Nanobody recognition of a DUF5659 domain

The target was a DUF5659 domain-containing protein from Thermodesulfobacteriota, represented by what may be a single domain: MEPQWLYTQLSIVAERLGIALLETNLKHEKPPVKSGICKIGRRYIVITDRQDPIEKRIDLLASCLKLHDLNHVYLLPKIRDFLDRQ

The site combined several strands, adjoining loops and a stretch of helix. The binder was a nanobody, which began as this sequence: EVQLVESGGGLVQPGGSLRLSCAASGFTGSSLFMAWFRQAPGKEREGVSGIITSTGSTYYADSVKGRFTISSDNAKNTVYLQMNSLRPEDTAVYYCARRGRDDSSGYPGWISFYWGKGTLVTVSS

Predicted starting complex, target first:
Amino acid sequence: MEPQWLYTQLSIVAERLGIALLETNLKHEKPPVKSGICKIGRRYIVITDRQDPIEKRIDLLASCLKLHDLNHVYLLPKIRDFLDRQ
Amino acid sequence: EVQLVESGGGLVQPGGSLRLSCAASGFTGSSLFMAWFRQAPGKEREGVSGIITSTGSTYYADSVKGRFTISSDNAKNTVYLQMNSLRPEDTAVYYCARRGRDDSSGYPGWISFYWGKGTLVTVSS
């Protein structure tokens, strides 16, 4: 499965679920900061580092998606299979 | 070296207003995400409001939407929480938070924060 395509598909699902996805450059921050997930009220915010490998950004975004009830969300079979493996 | 200092807490009657401030120091680079959390006695700390300082995008818990307003002054490295129409349920210690390094959090991928010491808000008649 092509990683950029996968990331794009996961981003589309995140947008439909109201997840805020923030793509930033974190390596020049002092003190050092890390990408990750946080929650404000019912809304999740995912902060990614553009300088991380795409596989790492995919895994982070997938982790946030799995915190949601996906039973009522249509997912392409490949995407549902991917998320089930996480 | 790094420090977040909250101020503006206090005792207020229901329906009143308070303005919290959080001054950040010891950080270099752009502050991208800052937030207010609160913790009432016997409860877990919960996110109240957040702001992306570069774009001005804001986020609120449903329980405070329409009553609370987060804002930032990037030149002063300061975020504010204007709290209007306060209710007894808003009673808590309010913490300023800035996105921090990944420390051992217990759940992979969750952001750790640098935390202030907190400022107590009591809403009582």

Every structure and binding effect described here was computed, not measured. Residues were numbered sequentially along each chain, without an antibody scheme, and all mutations were in the binder. Each variant was built on and compared with the reference, the best design up to that point. The starting design had no reliable bound model.

The first variant combined F33G in CDR1 with I111Y in CDR3, neither position having known contacts. With these mutations, binding was likely to be poorer. No dependable pose emerged to explain why, and the starting design remained the reference.

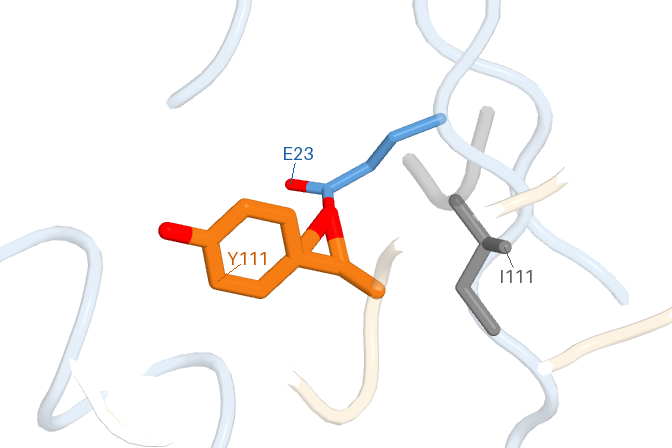
I111Y near target E23, with the old binder laid onto the new pose (old side chain gray, new orange, target residues blue). The close-ups each come from a single predicted structure, whose polar contacts are dashed; only those that persist from model to model count as bonds in the text.

F33W and the CDR2 mutation I52Y enlarged two hydrophobic residues whose partners were also unknown. This variant was predicted to associate less readily than the reference. Its placement stayed uncertain, leaving no structural explanation, and it was discarded.

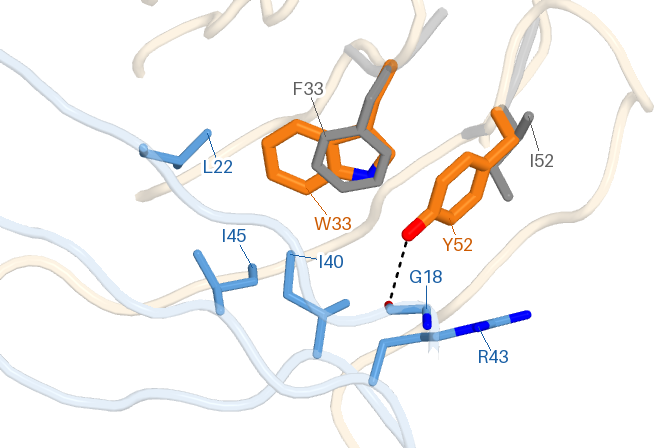
F33W and I52Y near target L22, I40, R43 and I45, with the old binder laid onto the new pose.

I111M and S112A changed neighboring CDR3 residues, again without established contacts. Their predicted effect was a large boost in binding. A defined complex appeared, with M111 against target G36, I37, C38, I45 and I47 and its backbone hydrogen-bonded to that of I37. A112 made no lasting contact. Flexible, unbranched methionine probably suited this hydrophobic strand surface, although the mutations were not tested separately. This variant became the reference.

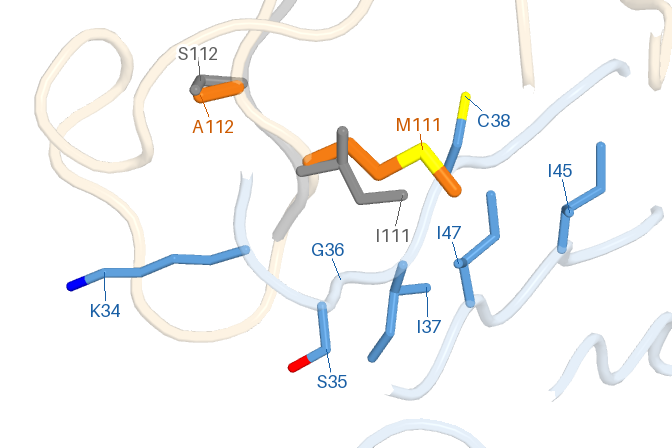
I111M and S112A beside target G36, I37, C38, I45 and I47.

M34A shortened a CDR1 residue with no stable target contact, while G109E replaced a CDR3 glycine that shared a backbone hydrogen bond with target I37. Computed binding came out far weaker. The variant had no reliable pose, so neither mutation could be singled out, and the reference was kept.

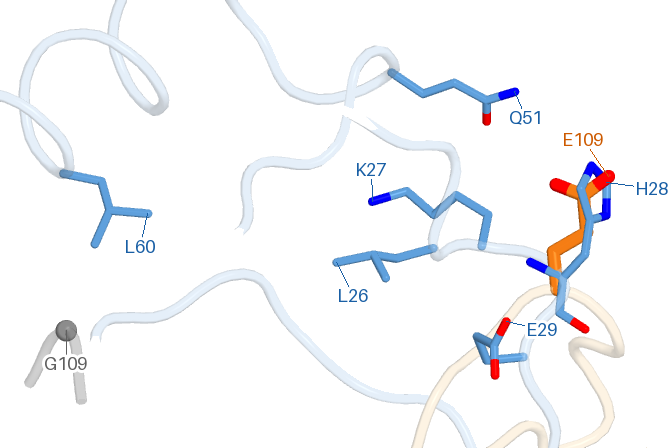
G109E near target L26, E29 and L60, with the variant laid onto the earlier design's pose.

G100Y and D102E altered CDR3, where G100 grazed target P32 and V33, and D102 grazed target K34. With both made, binding was expected to be much poorer. Y100 only brushed target V33 and E102 had no steady partner, although binder R101 now rested on target P32. A bulky ring may have been hard to accommodate so near the target loop. The pair was dropped.

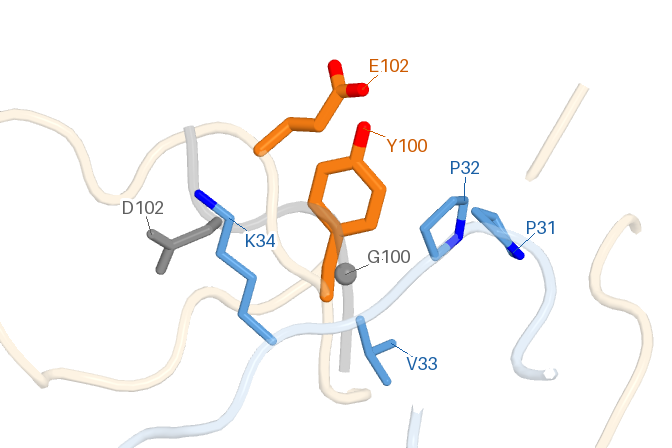
G100Y and D102E beside the target loop from P31 to K34.

I52L changed a residue lying against target L22, and R99Y replaced a CDR3 arginine that contacted target V33 and hydrogen-bonded to the K34 backbone. The variant was modelled as associating less readily. Those contacts survived and Y99 also reached target I47, but binder L32 lost I47, while binder F33 gained target I40. The tyrosine may have displaced a neighbor instead of filling empty space. The reference stood.

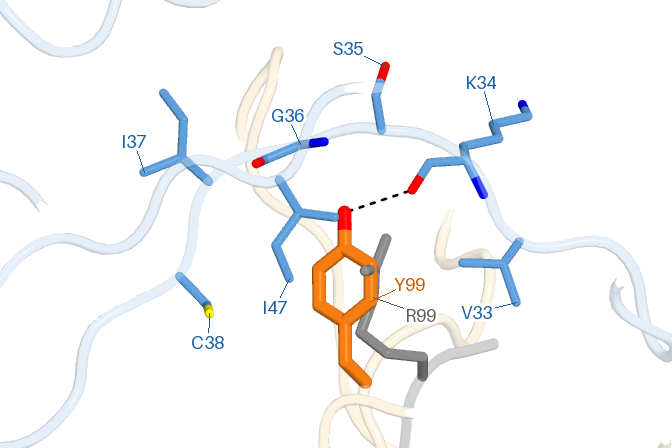
R99Y with target V33, K34 and I47.

A35V enlarged a CDR1 residue at the edge of target I40, and G100D put a charge on the glycine skirting target P32 and V33. Their computed effect was to reduce binding. V35 settled against target I40 and D100 brushed target K34, but binder F33 and M111 both lost target I45. The new packing apparently did not repay that loss, and neither mutation was kept.

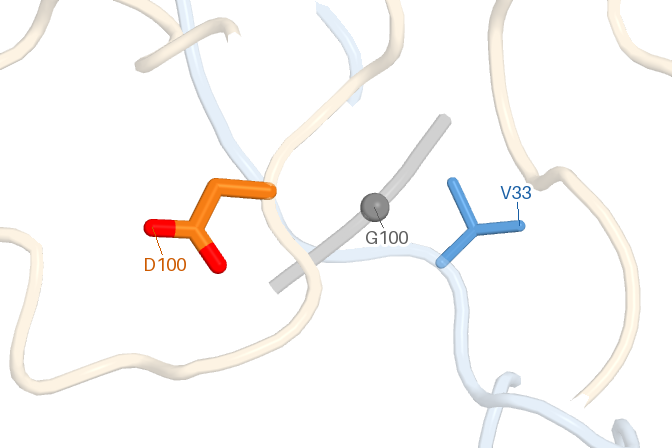
G100D beside target V33.

M34A, at the position without a stable contact, was then paired with R99Q, at the arginine engaging target V33 and the K34 backbone. Predicted binding came out stronger than for the reference. Q99 kept both interactions and A34 made none. New backbone hydrogen bonds joined binder G100 to target K34 and binder T28 to target K30, and binder V2 met target P31, though M111 lost target I45. A shorter, neutral side chain at 99 may have let the lysine-bearing target loop approach more closely, but M34A could also have contributed. Both were carried forward.

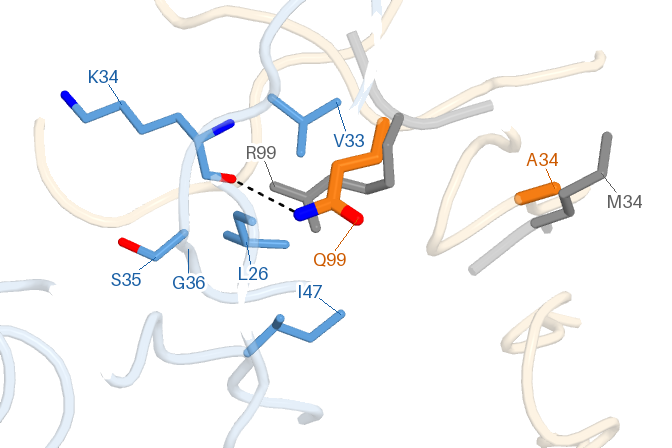
R99Q and M34A with target V33, K34 and I47.

L32V shortened a CDR1 leucine lying on target T24 and L26, and T55S trimmed a CDR2 residue with no persistent partner. With these changes, binding was likely to be comparable. V32 kept target L26 and exchanged T24 for E29, while S55 stayed free, suggesting an even trade of contacts. The reference was unchanged.

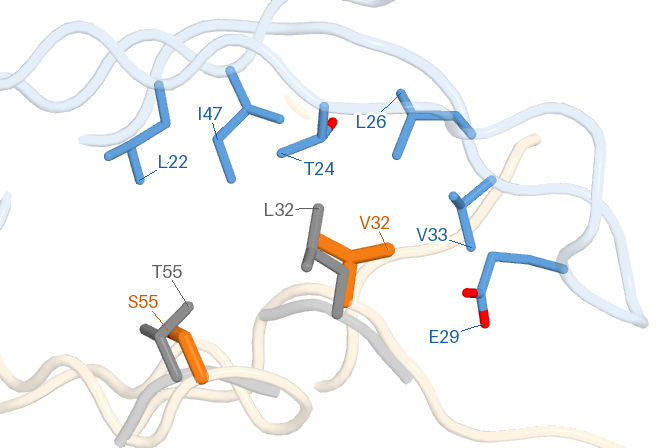
L32V and T55S near target T24, L26 and E29.

S54R lengthened a CDR2 serine that had no steady contact, and G109E again replaced the glycine bonded to the backbone of target I37. The variant was predicted to associate more readily. R54 formed a salt bridge with target E29 and a hydrogen bond with T24. E109 retained the backbone bond and added packing against target I37 and S63.

Nearby, binder S30 took over the bond to target K30 from T28, R101 bonded to the target P32 backbone, and D103 lay against target K34, while V2 lost target P31 and F33 lost target I47. Charge pairing and added packing were both plausible sources of the gain, and this variant became the reference. It contained both M34A and G109E, so their earlier poor showing evidently depended on the surrounding sequence.

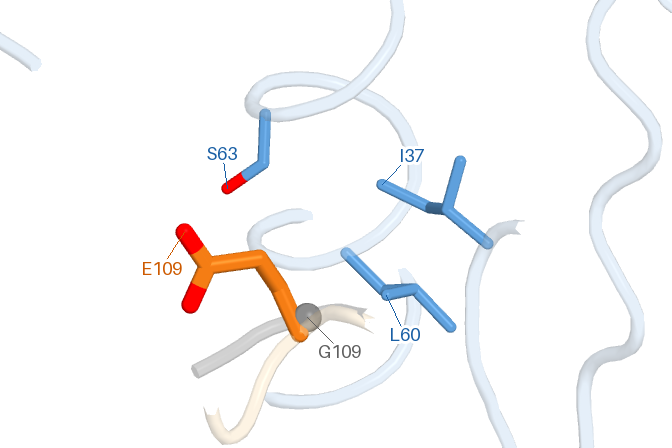
G109E with target I37, L60 and S63.

G29W enlarged a CDR1 glycine that skimmed target K30 and P31, while R54Y replaced the arginine bonded to target T24 and E29. The predicted effect was a steep reduction in binding. W29 lay on target P31, but Y54 found no stable partner, binder L32 left target E29, and R101 left target V33. Losing the salt bridge was a likely cause, though the tryptophan may also have disturbed CDR1. The variant was set aside.

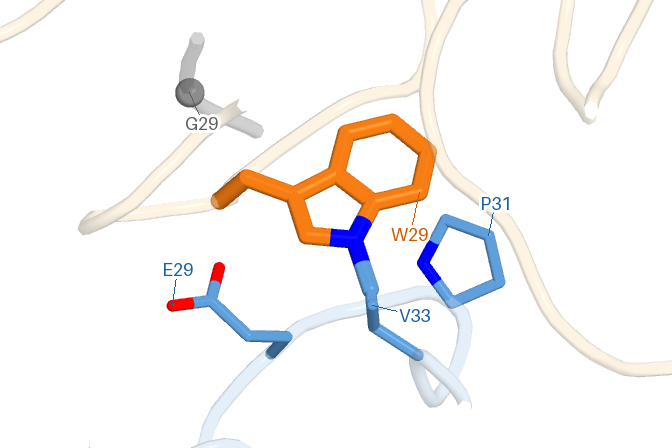
G29W near target E29, P31 and V33, with the old binder laid onto the new pose.

L32I altered the leucine now touching target E29 and I47, and Q99F replaced the glutamine engaging target V33 and the K34 backbone. Modelled binding came out weaker. I32 kept only target E29. F99 contacted target V33, K34 and I47 but could not donate the side-chain hydrogen bond. As with tyrosine, a ring at 99 reached target I47 while residue 32 lost it, suggesting competition for that space. The reference was retained.

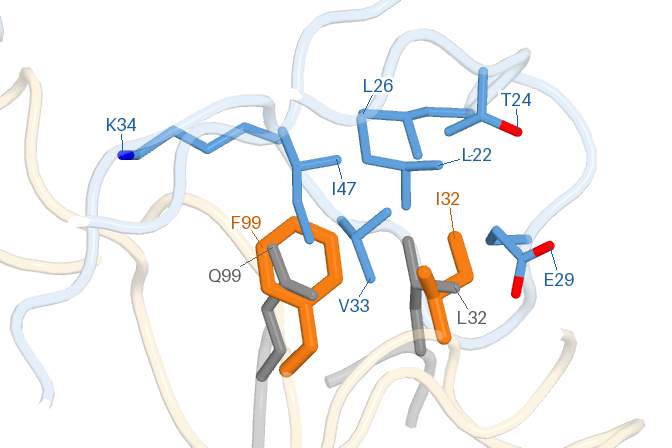
Q99F and L32I with target E29, V33, K34 and I47.

E109G removed the side chain resting on target I37 and S63. It came with W110R, at a CDR3 tryptophan that covered target I37, C38, Y44 and L67 and bonded to K34 through its backbone. With both made, binding was expected to be poorer. G109 kept its backbone bond, but R110 merely grazed target I37. Binder Y107 moved onto target I37 and L67, apparently an incomplete substitute for the broad indole ring. The pair was not adopted.

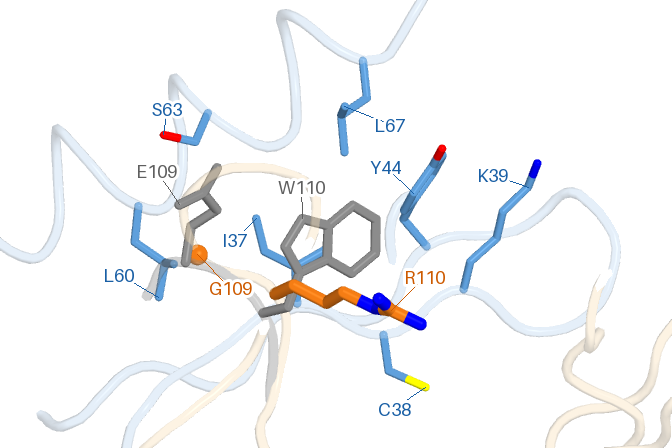
W110R and E109G with target I37, C38, Y44, S63 and L67.

S31Q changed a CDR1 serine at the fringe of target K30 and P31, and P108Q replaced a CDR3 proline whose backbone bonded to target K34. The variant was computed to associate less readily. Q108 preserved that bond and Q31 brushed target E29, but CDR1 contacts rearranged, L32 lost target E29, and R101 lost target V33. Removing proline may also have loosened CDR3. The reference stayed in place.

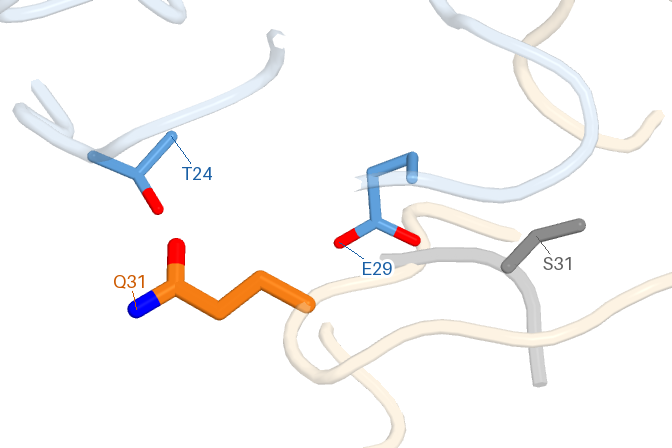
S31Q near target T24 and E29, with the old binder laid onto the new pose.

Y59G removed a CDR2 ring lying across target A20, R43 and I45, while G100R replaced the glycine whose backbone bonded to target K34. Their predicted effect was to reduce binding sharply. No credible pose remained. Lost aromatic packing or a large cation crowding the target loop could each have been responsible, and both mutations were discarded.

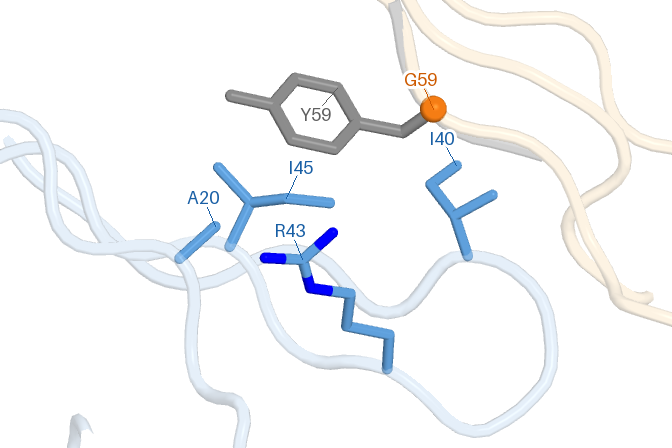
Y59G near target A20, R43 and I45, with the variant laid onto the earlier design's pose.

F33P replaced a phenylalanine seated on target C38, I40 and I45, and W110H shrank the ring covering target I37, C38, Y44 and L67. Predicted binding came out far weaker, and the binder could not be placed reliably. Both mutations withdrew hydrophobic surface from around target C38, and proline may have distorted CDR1 as well. The reference was kept.

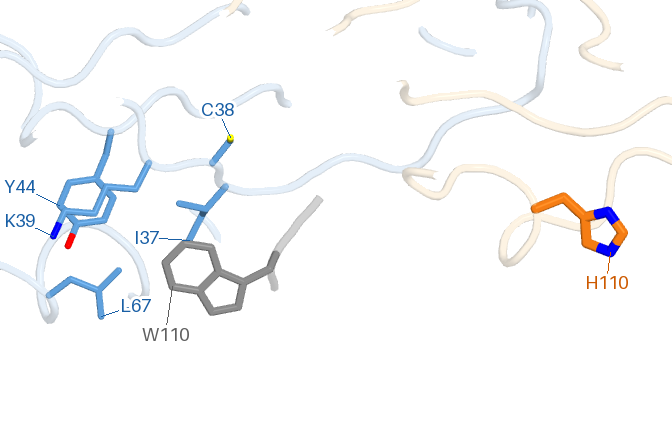
W110H near target I37, C38, Y44 and L67, with the variant laid onto the earlier design's pose.

L32M changed the leucine contacting target E29 and I47, while D103Y replaced a CDR3 aspartate lying against target K34. With these mutations, binding was likely to be poorer. M32 kept target I47 and traded E29 for T24, Y103 had no lasting contact, and R101 lost target V33. Removing a negative charge beside the lysine was a plausible cost. Neither mutation was carried forward.

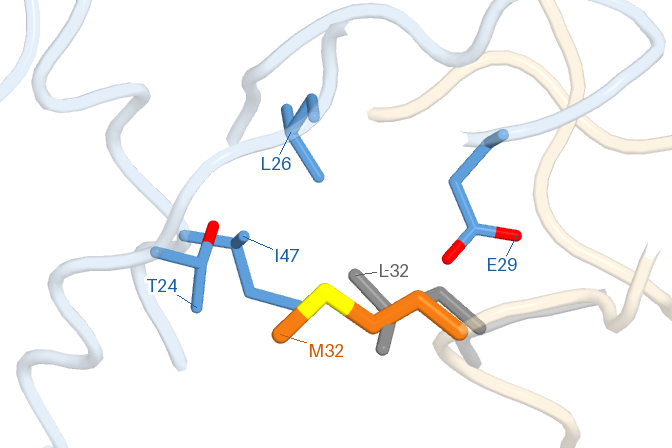
L32M with target T24, L26, E29 and I47.

The best design overall was the variant that introduced S54R and G109E, which also carried M34A, R99Q, I111M and S112A. It had a confidently modelled interface and was predicted to bind far better than the starting design.

Its sequence was: EVQLVESGGGLVQPGGSLRLSCAASGFTGSSLFAAWFRQAPGKEREGVSGIITRTGSTYYADSVKGRFTISSDNAKNTVYLQMNSLRPEDTAVYYCARQGRDDSSGYPEWMAFYWGKGTLVTVSS

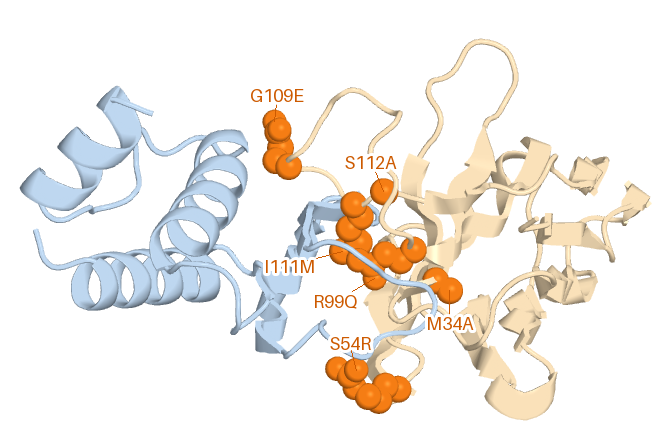
The whole final complex, with the target pale blue, the binder pale orange and side chains that differ from the start as orange spheres.

The predictions favored a binder that covered the target's hydrophobic strand surface around I37, C38, I45 and I47. That meant a flexible nonpolar methionine at binder position 111 and aromatic rings at 33, 59 and 110, supported by I52 on target L22 and F113 on target C38. Backbone hydrogen bonds tied binder E109 and M111 to target I37, and binder S30, G100 and R101 to the target loop from K30 to K34. Around this core, the models favored a neutral hydrogen-bond donor at 99, arginine at 54 facing target E29, aspartate at 103 beside target K34, and glutamate at 109 reaching target S63. Position 32 accepted leucine or valine.

The changes to avoid, by prediction, were any side chain at 100, a ring at 99, loss of the charge at 54, and removal of the large rings at 33, 59 or 110. Because mutations always came in pairs, these preferences remained inferences, best supported where several variants at one position agreed.